The target is the NTP pyrophosphohydrolase MazG putative catalytic core domain-containing protein.

Target sequence: MKEFDKNYKLLDEMYQDDYYPAFLVDKVKDELQKVIDLLESGETDIEVVQETLDEAVCGINDLQEEFDENDSEIETVARECIAANVAYILEWFNIPIDTEEAIRERDW

Starting nanobody, numbered sequentially along the chain: QVQLQESGGGLEQPGGSLRLSCATSGVKGPIFAMGWYRQAPGKQRELVATFTVPGGEEYADFVEGRFTISRDNAKNTVYLQMNGLRPEDTAVYYCHAKILSYRAAGLVDYWGQGTQVTVSS

The two are predicted to dock like this:
Amino acid sequence: MKEFDKNYKLLDEMYQDDYYPAFLVDKVKDELQKVIDLLESGETDIEVVQETLDEAVCGINDLQEEFDENDSEIETVARECIAANVAYILEWFNIPIDTEEAIRERDW
Amino acid sequence: QVQLQESGGGLEQPGGSLRLSCATSGVKGPIFAMGWYRQAPGKQRELVATFTVPGGEEYADFVEGRFTISRDNAKNTVYLQMNGLRPEDTAVYYCHAKILSYRAAGLVDYWGQGTQVTVSS
């Protein structure tokens, strides 16, 4: 079983920007962590990985209201950051899902 | 703009040695992989050696222990030490890097212009 990169700072660009409340970025990170946890367990079935990605992305969709309530928004910078982080996770575990497909359930 | 600059190619005799260097500039995101590919006339580009962050050093089978990849993180430079050169090693050698780009929302492959290695008597 392969551990995810311990030196990689998930969502670093969003954490560094005061526009995004850290406690909300923590919630986005928690959704991505579900995917990492699955992959660390050794899962390689593409359909199972995609289902977990869909669930994580839907969880992030649900956070949009909280961002709005805190004078923030999941907008272009956040979208690019989240997508880049998903791509890094998938490449680390050698999962052949294209990034656009991986985040296909997003509404952000 | 990410740039990769190779150097160190040239003409060598069978059994000889060359050291290729690849310097990087303009990198703003994490480097996932970095290494060397080659392409001989009429053939497809093929991996020679690479570092990947999860996997470490990887070498193509044809290297047979003759080449060694190394890096100097302080200089953002990767090297390929090529010993025991053979005529079939004749090719253009390309530096390659796979780097996270936030603007591309993903990992992007970058290539150098290539350096010619020719092995003949």
């Amino acid at each position: 079983m392969k551990e995810f990169d311990k030196n990689y700072k998930l969502l670093d660009e969003m954490y560094q920007d005061d526009y995004y409340p850290a406690f909300l970025v923590d919630k986005v990170k928690d959704e991505l962590q579900k995917v990492i946890d699955l992959l660390e367990s050794g899962e390689t079935d593409i359909e199972v990985v995609q289902e977990t990605l869909d669930e994580a992305v839907c969880g992030i969709n649900d956070l949009q209201e909280e961002f709005d309530e805190n004078d923030s928004e999941i907008e272009t910078v956040a979208r690019e950051c989240i997508a880049a982080n998903v791509a890094y996770i998938l490449e680390w575990f050698n999962i052949p899902i294209d990034t656009e497909e991986a985040i296909r359930e997003r509404d952000w | 703009q990410v740039q990769l600059q190779e150097s160190g190619g040239g003409l060598e005799q069978p059994g000889g040695s060359l050291r290729l260097s690849c310097a990087t500039s303009g990198v703003k995101g994490p480097i996932f992989a970095m290494g060397w590919y080659r392409q001989a006339p009429g053939k497809q580009r093929e991996l020679v050696a690479t570092f990947t962050v999860p996997g470490g050093e990887e070498y193509a089978d044809f290297v047979e222990g003759r080449f060694t990849i190394s890096r100097d993180n302080a200089k953002n430079t990767v090297y390929l030490q090529m010993n025991g050169l053979r005529p079939e090693d004749t090719a253009v050698y390309y530096c390659h890097a796979k780097i996270l780009s936030y603007r591309a929302a993903g990992l992007v492959d970058y290539w150098g212009q290539g350096t010619q290695v020719t092995v003949s008597s």

All structures and binding outcomes described here are computed, not measured.

## Step 1: Positions 100 and 102

The CDR3 edits L100→I and Y102→D rank far below the starting design, which remains the template for further edits. In the template, L100 lies against target Y8, A84 and Y88, and Y102 against target E13, C81 and A84. The variant has no reliably placed complex. Aspartate may be repelled by E13, or the β-branched isoleucine may fit poorly, but the two effects cannot be separated.

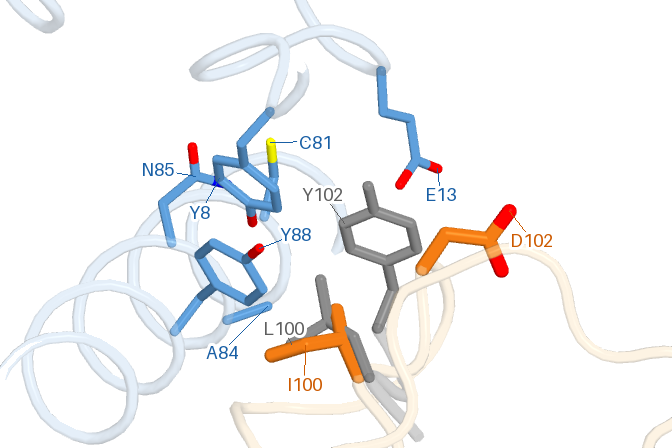
L100→I and Y102→D near target Y8, E13, A84 and Y88, with old side chains in gray, new ones in orange and target residues in blue. Dashes in these pictures mark polar contacts in a single prediction; the description keeps to bonds found in a majority of the models.

## Step 2: Methionine at 32

F32→M, in CDR1, is predicted to weaken binding greatly. The phenylalanine rests on target Y88, E91 and W92, along one face of a helix, and with methionine the binder's placement becomes uncertain. A flexible chain, though hydrophobic, probably cannot replace a flat ring beside two aromatic neighbors.

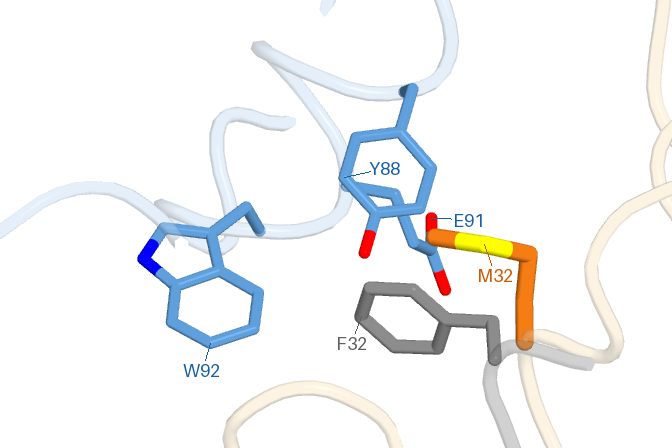
F32→M beside target Y88, E91 and W92.

## Step 3: Positions 101, 105 and 106

The calculation strongly disfavors S101→P, A105→P and G106→A together in CDR3. In the template, A105 meets target E80, while S101 and G106 only graze the target around A84. No dependable pose emerges. Adding two prolines and removing a glycine restricts the backbone, perhaps excluding the shape this loop needs.

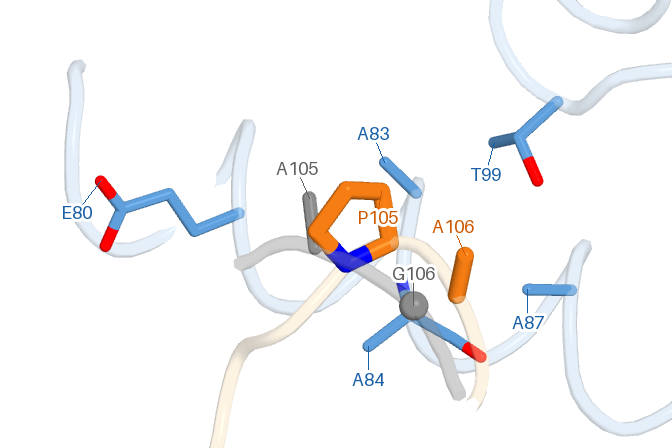
A105→P and G106→A, laid onto the template's pose, near target E80, A84 and A87.

## Step 4: Positions 101 to 103

Combining S101→N, Y102→E and R103→S in CDR3 ranks much worse. Of the three original residues, only Y102 makes substantial contact, with S101 just brushing target A84 and R103 target E80. The new contacts cannot be read with confidence, but adding an acid and removing a base near target E13 and E80 plausibly creates repulsion.

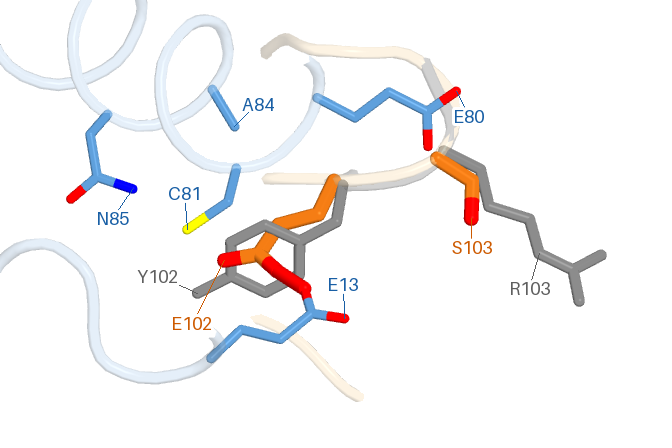
Y102→E and R103→S near target E13, E80 and C81.

## Step 5: Glycine at 54

Predicted binding is reduced by P54→G in CDR2. The proline ring sits against target W92, whereas glycine only skims W92 and target K2. The likely cost is the loss of a small nonpolar surface against the indole, possibly along with a looser loop.

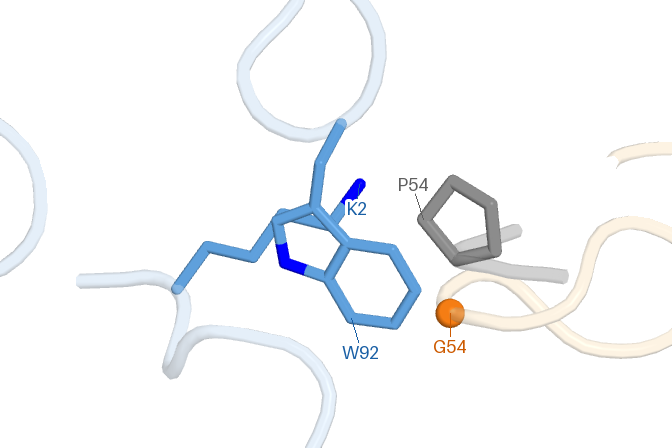
P54→G beside target K2 and W92.

## Step 6: Positions 30, 102 and 103

P30→L in CDR1, with Y102→F and R103→G in CDR3, ranks far lower, so the starting design is still the template. These edits replace the proline that touches target Y8, remove a hydroxyl near target E13 and take away a positive charge near target E80. The modelled complex is too uncertain to show which matters most.

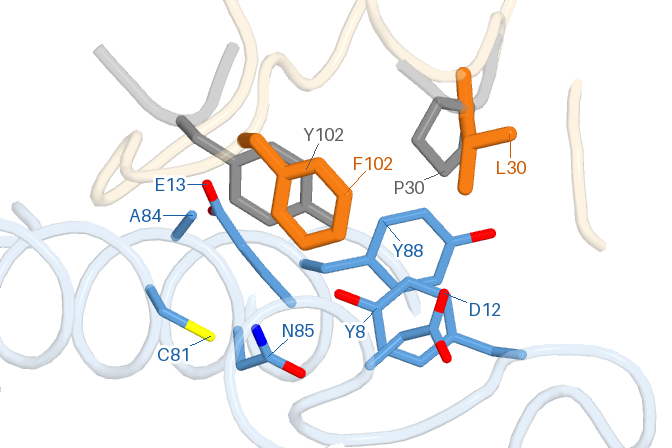
P30→L and Y102→F, laid onto the template's pose, near target Y8, E13, C81 and Y88.

## Step 7: Positions 54 and 55

The CDR2 pair P54→A and G55→D is predicted to strengthen binding, and both edits enter the template. Alanine keeps the contact that proline makes with target W92. G55 has no lasting partner, but D55 forms a salt bridge with target K2. That charge pair is a plausible source of the gain, although neither edit is tested alone.

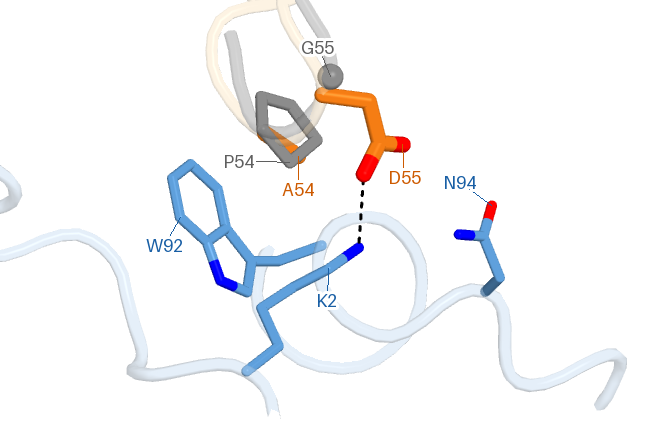
P54→A and G55→D near target K2, W92 and N94.

## Step 8: Tyrosine at 32

F32→Y in CDR1 ranks far worse than the new template. Tyrosine keeps the contacts with target Y88, E91 and W92 and even adds a hydrogen bond to the E91 backbone, so the contacts do not explain the result. Possibly, stripping water from the hydroxyl and making room for it costs more than the bond returns.

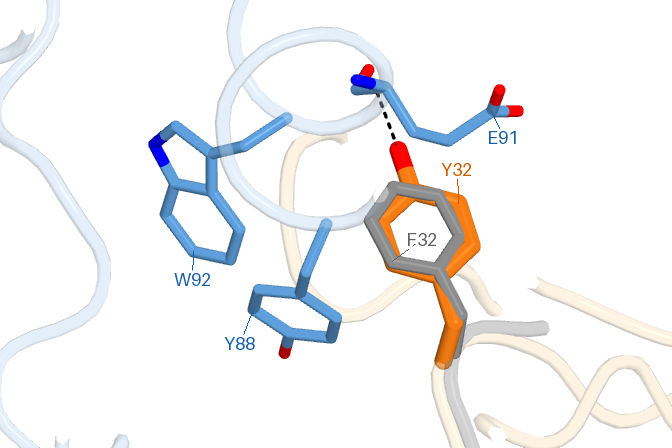
F32→Y among target Y88, E91 and W92.

## Step 9: Positions 33, 101 and 107

A33→S in CDR1, with S101→D and L107→F in CDR3, is favored by the calculation, and all three are carried forward. L107 touches target Y88 and E91, and the larger phenylalanine reaches target A87 as well. Neither S33 nor D101 holds a steady contact with the target, yet the unedited R103 gains salt bridges to target E13 and E80. Fuller coverage of the helix and a subtly resettled CDR3 may both contribute, but no single edit can be credited.

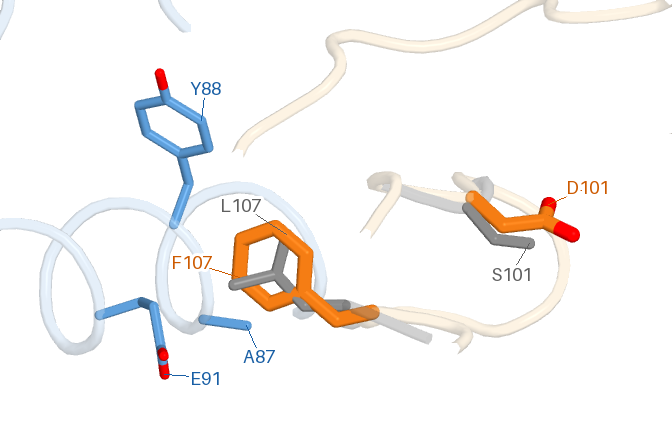
L107→F and S101→D, shown with target A87, Y88 and E91.

## Step 10: Leucine at 102

With Y102→L in CDR3, predicted binding is essentially unchanged, and the template keeps its tyrosine. Y102 now contacts target E13 and A84. Leucine retains only E13, and binder R103 loses its salt bridge to that glutamate. These losses cost little overall, suggesting that this position does not require an aromatic ring.

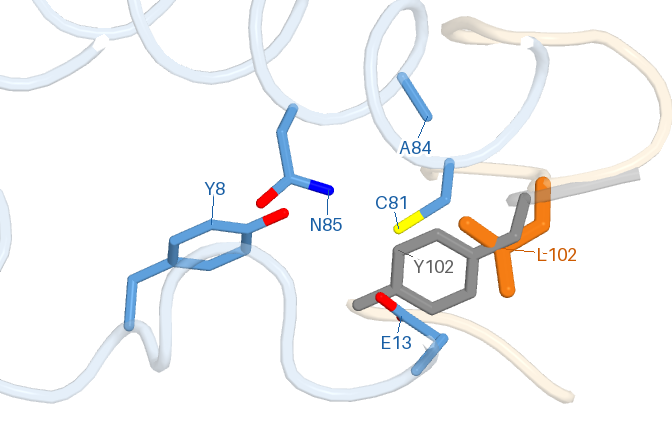
Y102→L near target E13, C81 and A84.

## Step 11: Positions 32 and 98

F32→L in CDR1 and K98→R in CDR3 together reduce predicted binding sharply. Leucine still touches target Y88 and E91 but misses W92. K98 lies along E91 and forms a salt bridge with it, while arginine, despite having the same charge, finds no stable partner. Binder D55 also loses target K2, and L100 loses target Y8. New contacts, from P30 to target Y88 and from the A54 backbone to K2, evidently do not compensate.

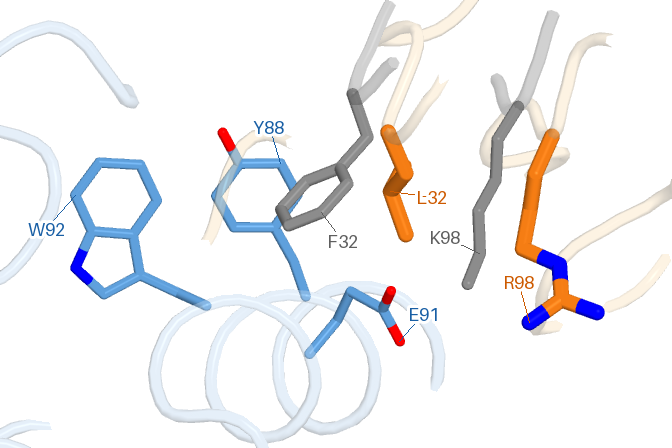
F32→L and K98→R beside target Y88, E91 and W92.

## Step 12: Leucine at 32

F32→L on its own ranks far lower, so it needs no help from K98→R to cause a large drop. Here leucine keeps only target E91, losing both aromatic partners. The A54 backbone again bonds to target K2, but binder K98 and L100 lose their packing against target E91 and Y88 respectively, and R103 its bridge to target E13. The phenyl ring appears to help seat CDR3 as well as its own loop.

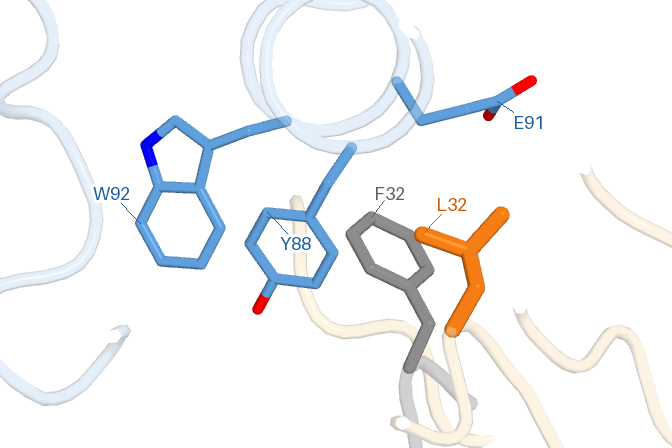
F32→L with target Y88, E91 and W92.

## Step 13: Phenylalanine at 54

The CDR2 edit A54→F is strongly disfavored by the calculation. Alanine touches target W92, and phenylalanine touches both W92 and target K2, so lost contacts do not account for the drop. The ring may simply be too bulky for a spot that accommodates alanine or proline.

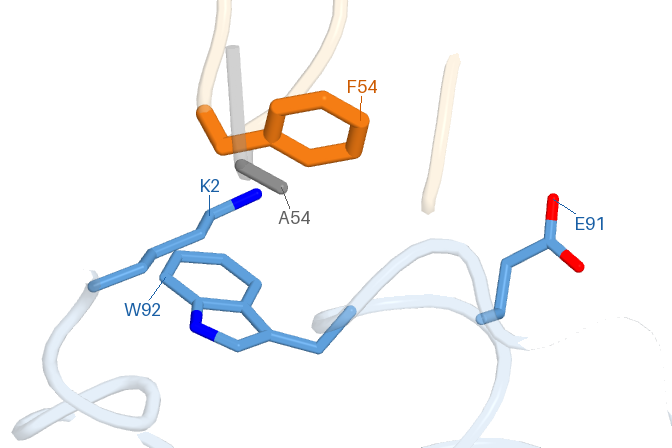
A54→F near target K2, E91 and W92.

## Step 14: Positions 32, 102 and 107

F32→K in CDR1, with Y102→Q and F107→L in CDR3, is predicted to weaken binding severely. Three aromatic rings go at once, including the two that cover target Y88 and E91, and no trustworthy pose remains. Lysine could in principle pair with E91, but the other edits at 32 suggest that losing the phenyl ring is costly in itself.

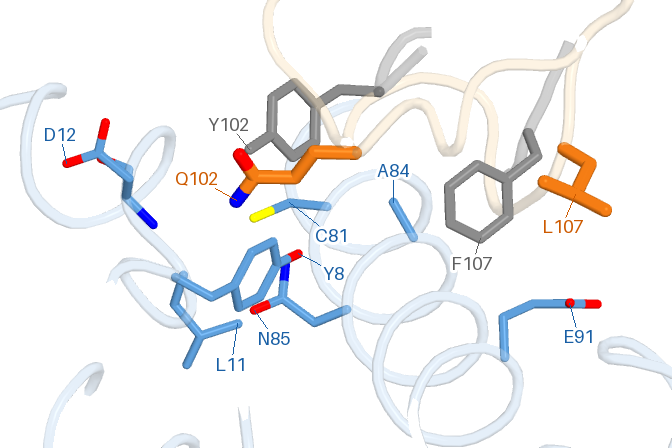
Y102→Q and F107→L with target Y8, C81, A84 and E91.

## Step 15: Asparagine at 102

Predicted binding is improved by Y102→N in CDR3, which joins the template. Tyrosine leans on target E13 and A84. Asparagine gives up A84, lies against E13 and target C81, and donates a hydrogen bond to E13. Next door, binder R103 now rests on target V77 and hydrogen-bonds to its backbone. A short, neutral amide seems to suit this acidic patch while letting the arginine settle closer.

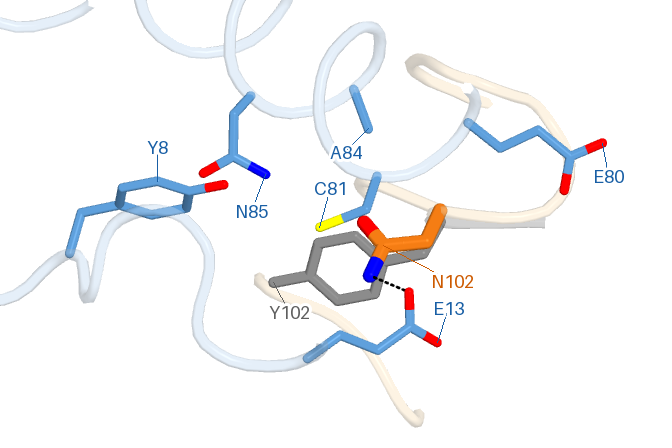
Y102→N near target E13, E80, C81 and A84.

## Step 16: Positions 54, 103 and 105

A54→S in CDR2, with R103→Y and A105→N in CDR3, ranks much lower than the template. Serine still meets target W92. Tyrosine at 103 merely touches target E80, without the arginine's salt bridges or its hold on target V77, and residue 105 shifts from E80 to target A83. Binder N102 trades its packing on target E13 and C81 for E80, and P30 leaves target Y8. Losing the positive charge is a likely cause, though it is not isolated.

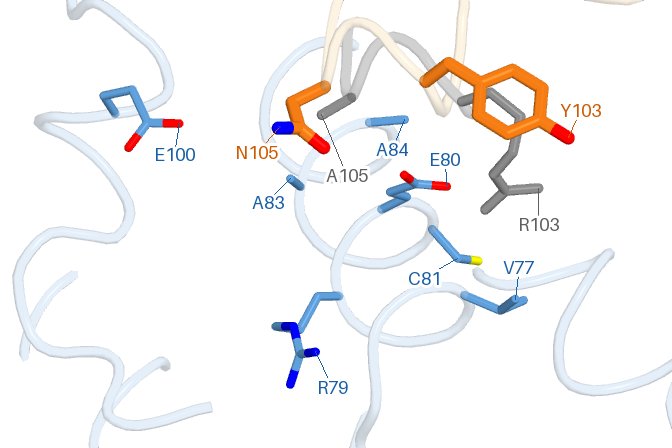
R103→Y and A105→N near target V77, E80 and A83.

## Step 17: Positions 55, 102 and 106

The calculation heavily disfavors D55→K in CDR2 combined with N102→G and G106→S in CDR3. D55 pairs with target K2 and hydrogen-bonds to target N94, while lysine does neither, as expected of a like charge near K2. Glycine at 102 forfeits the bond to target E13, and serine at 106 loses even the faint contact with target A84 and A87.

Binder A105 gains contacts with target A83 and T99, but P30 and L100 both leave target Y8, and R103 loses its bridge to E13. The losses are too widespread to assign to one edit.

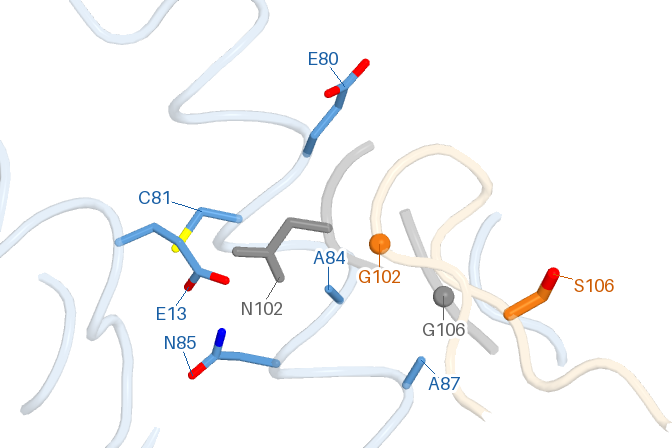
N102→G and G106→S near target E13, C81, A84 and A87.

## Step 18: Phenylalanine at 102

N102→F in CDR3 ranks worse, and asparagine stays. The ring lies against target E13 and A84, much as tyrosine does, but cannot supply the amide's hydrogen bond. Binder R103 also loses its bridge to E13 and its contacts with target V77. Residue 102 therefore seems to matter partly through how it positions its neighbor.

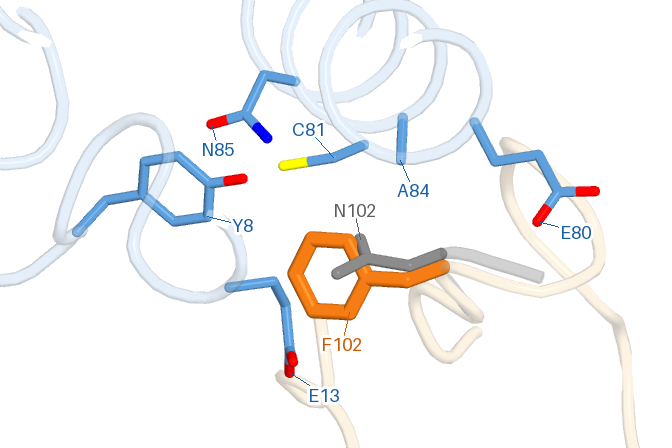
N102→F beside target E13, E80, C81 and A84.

## What the target favors

The best design is the template from step 15, which ranks far above the start and has a confidently predicted interface. It carries A33→S, P54→A, G55→D, S101→D, Y102→N and L107→F.

Final sequence: QVQLQESGGGLEQPGGSLRLSCATSGVKGPIFSMGWYRQAPGKQRELVATFTVADGEEYADFVEGRFTISRDNAKNTVYLQMNGLRPEDTAVYYCHAKILDNRAAGFVDYWGQGTQVTVSS

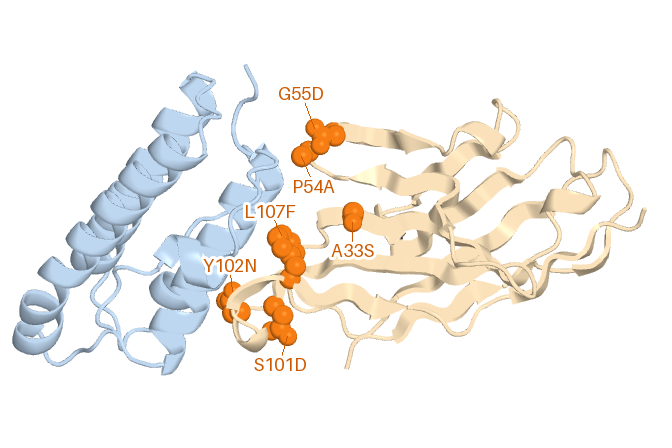
The whole final complex, with the target in pale blue, the binder in pale orange and the side chains that differ from the start as orange spheres.

The predictions favor a nonpolar center built around target Y88 and W92. Binder position 32 calls for phenylalanine, since methionine, leucine and even tyrosine each rank far lower. F107 and L100 extend the packing along the helix, and L100 and P30 cover target Y8. Beside W92, the favored arrangement is V53 with a small nonpolar side chain at 54, where glycine appears to offer too little and phenylalanine too much.

Around that center, the predictions favor complementary charges: binder D55 for target K2, K98 for target E91, and R103 for target E13 and E80, with A105 also resting on E80. These residues are edited only in combinations, so their individual weights are uncertain. At 102, asparagine does best, apparently as a compact hydrogen-bond donor to E13.

The changes to avoid, on these predictions, are any of the tested replacements for F32 and either glycine or a bulky ring at 54. Combinations that put an acid at 102, remove R103, reverse the charge at 55 or stiffen CDR3 with prolines are also disfavored. An extra contact does not guarantee better predicted binding, as tyrosine at 32 and phenylalanine at 54 both show.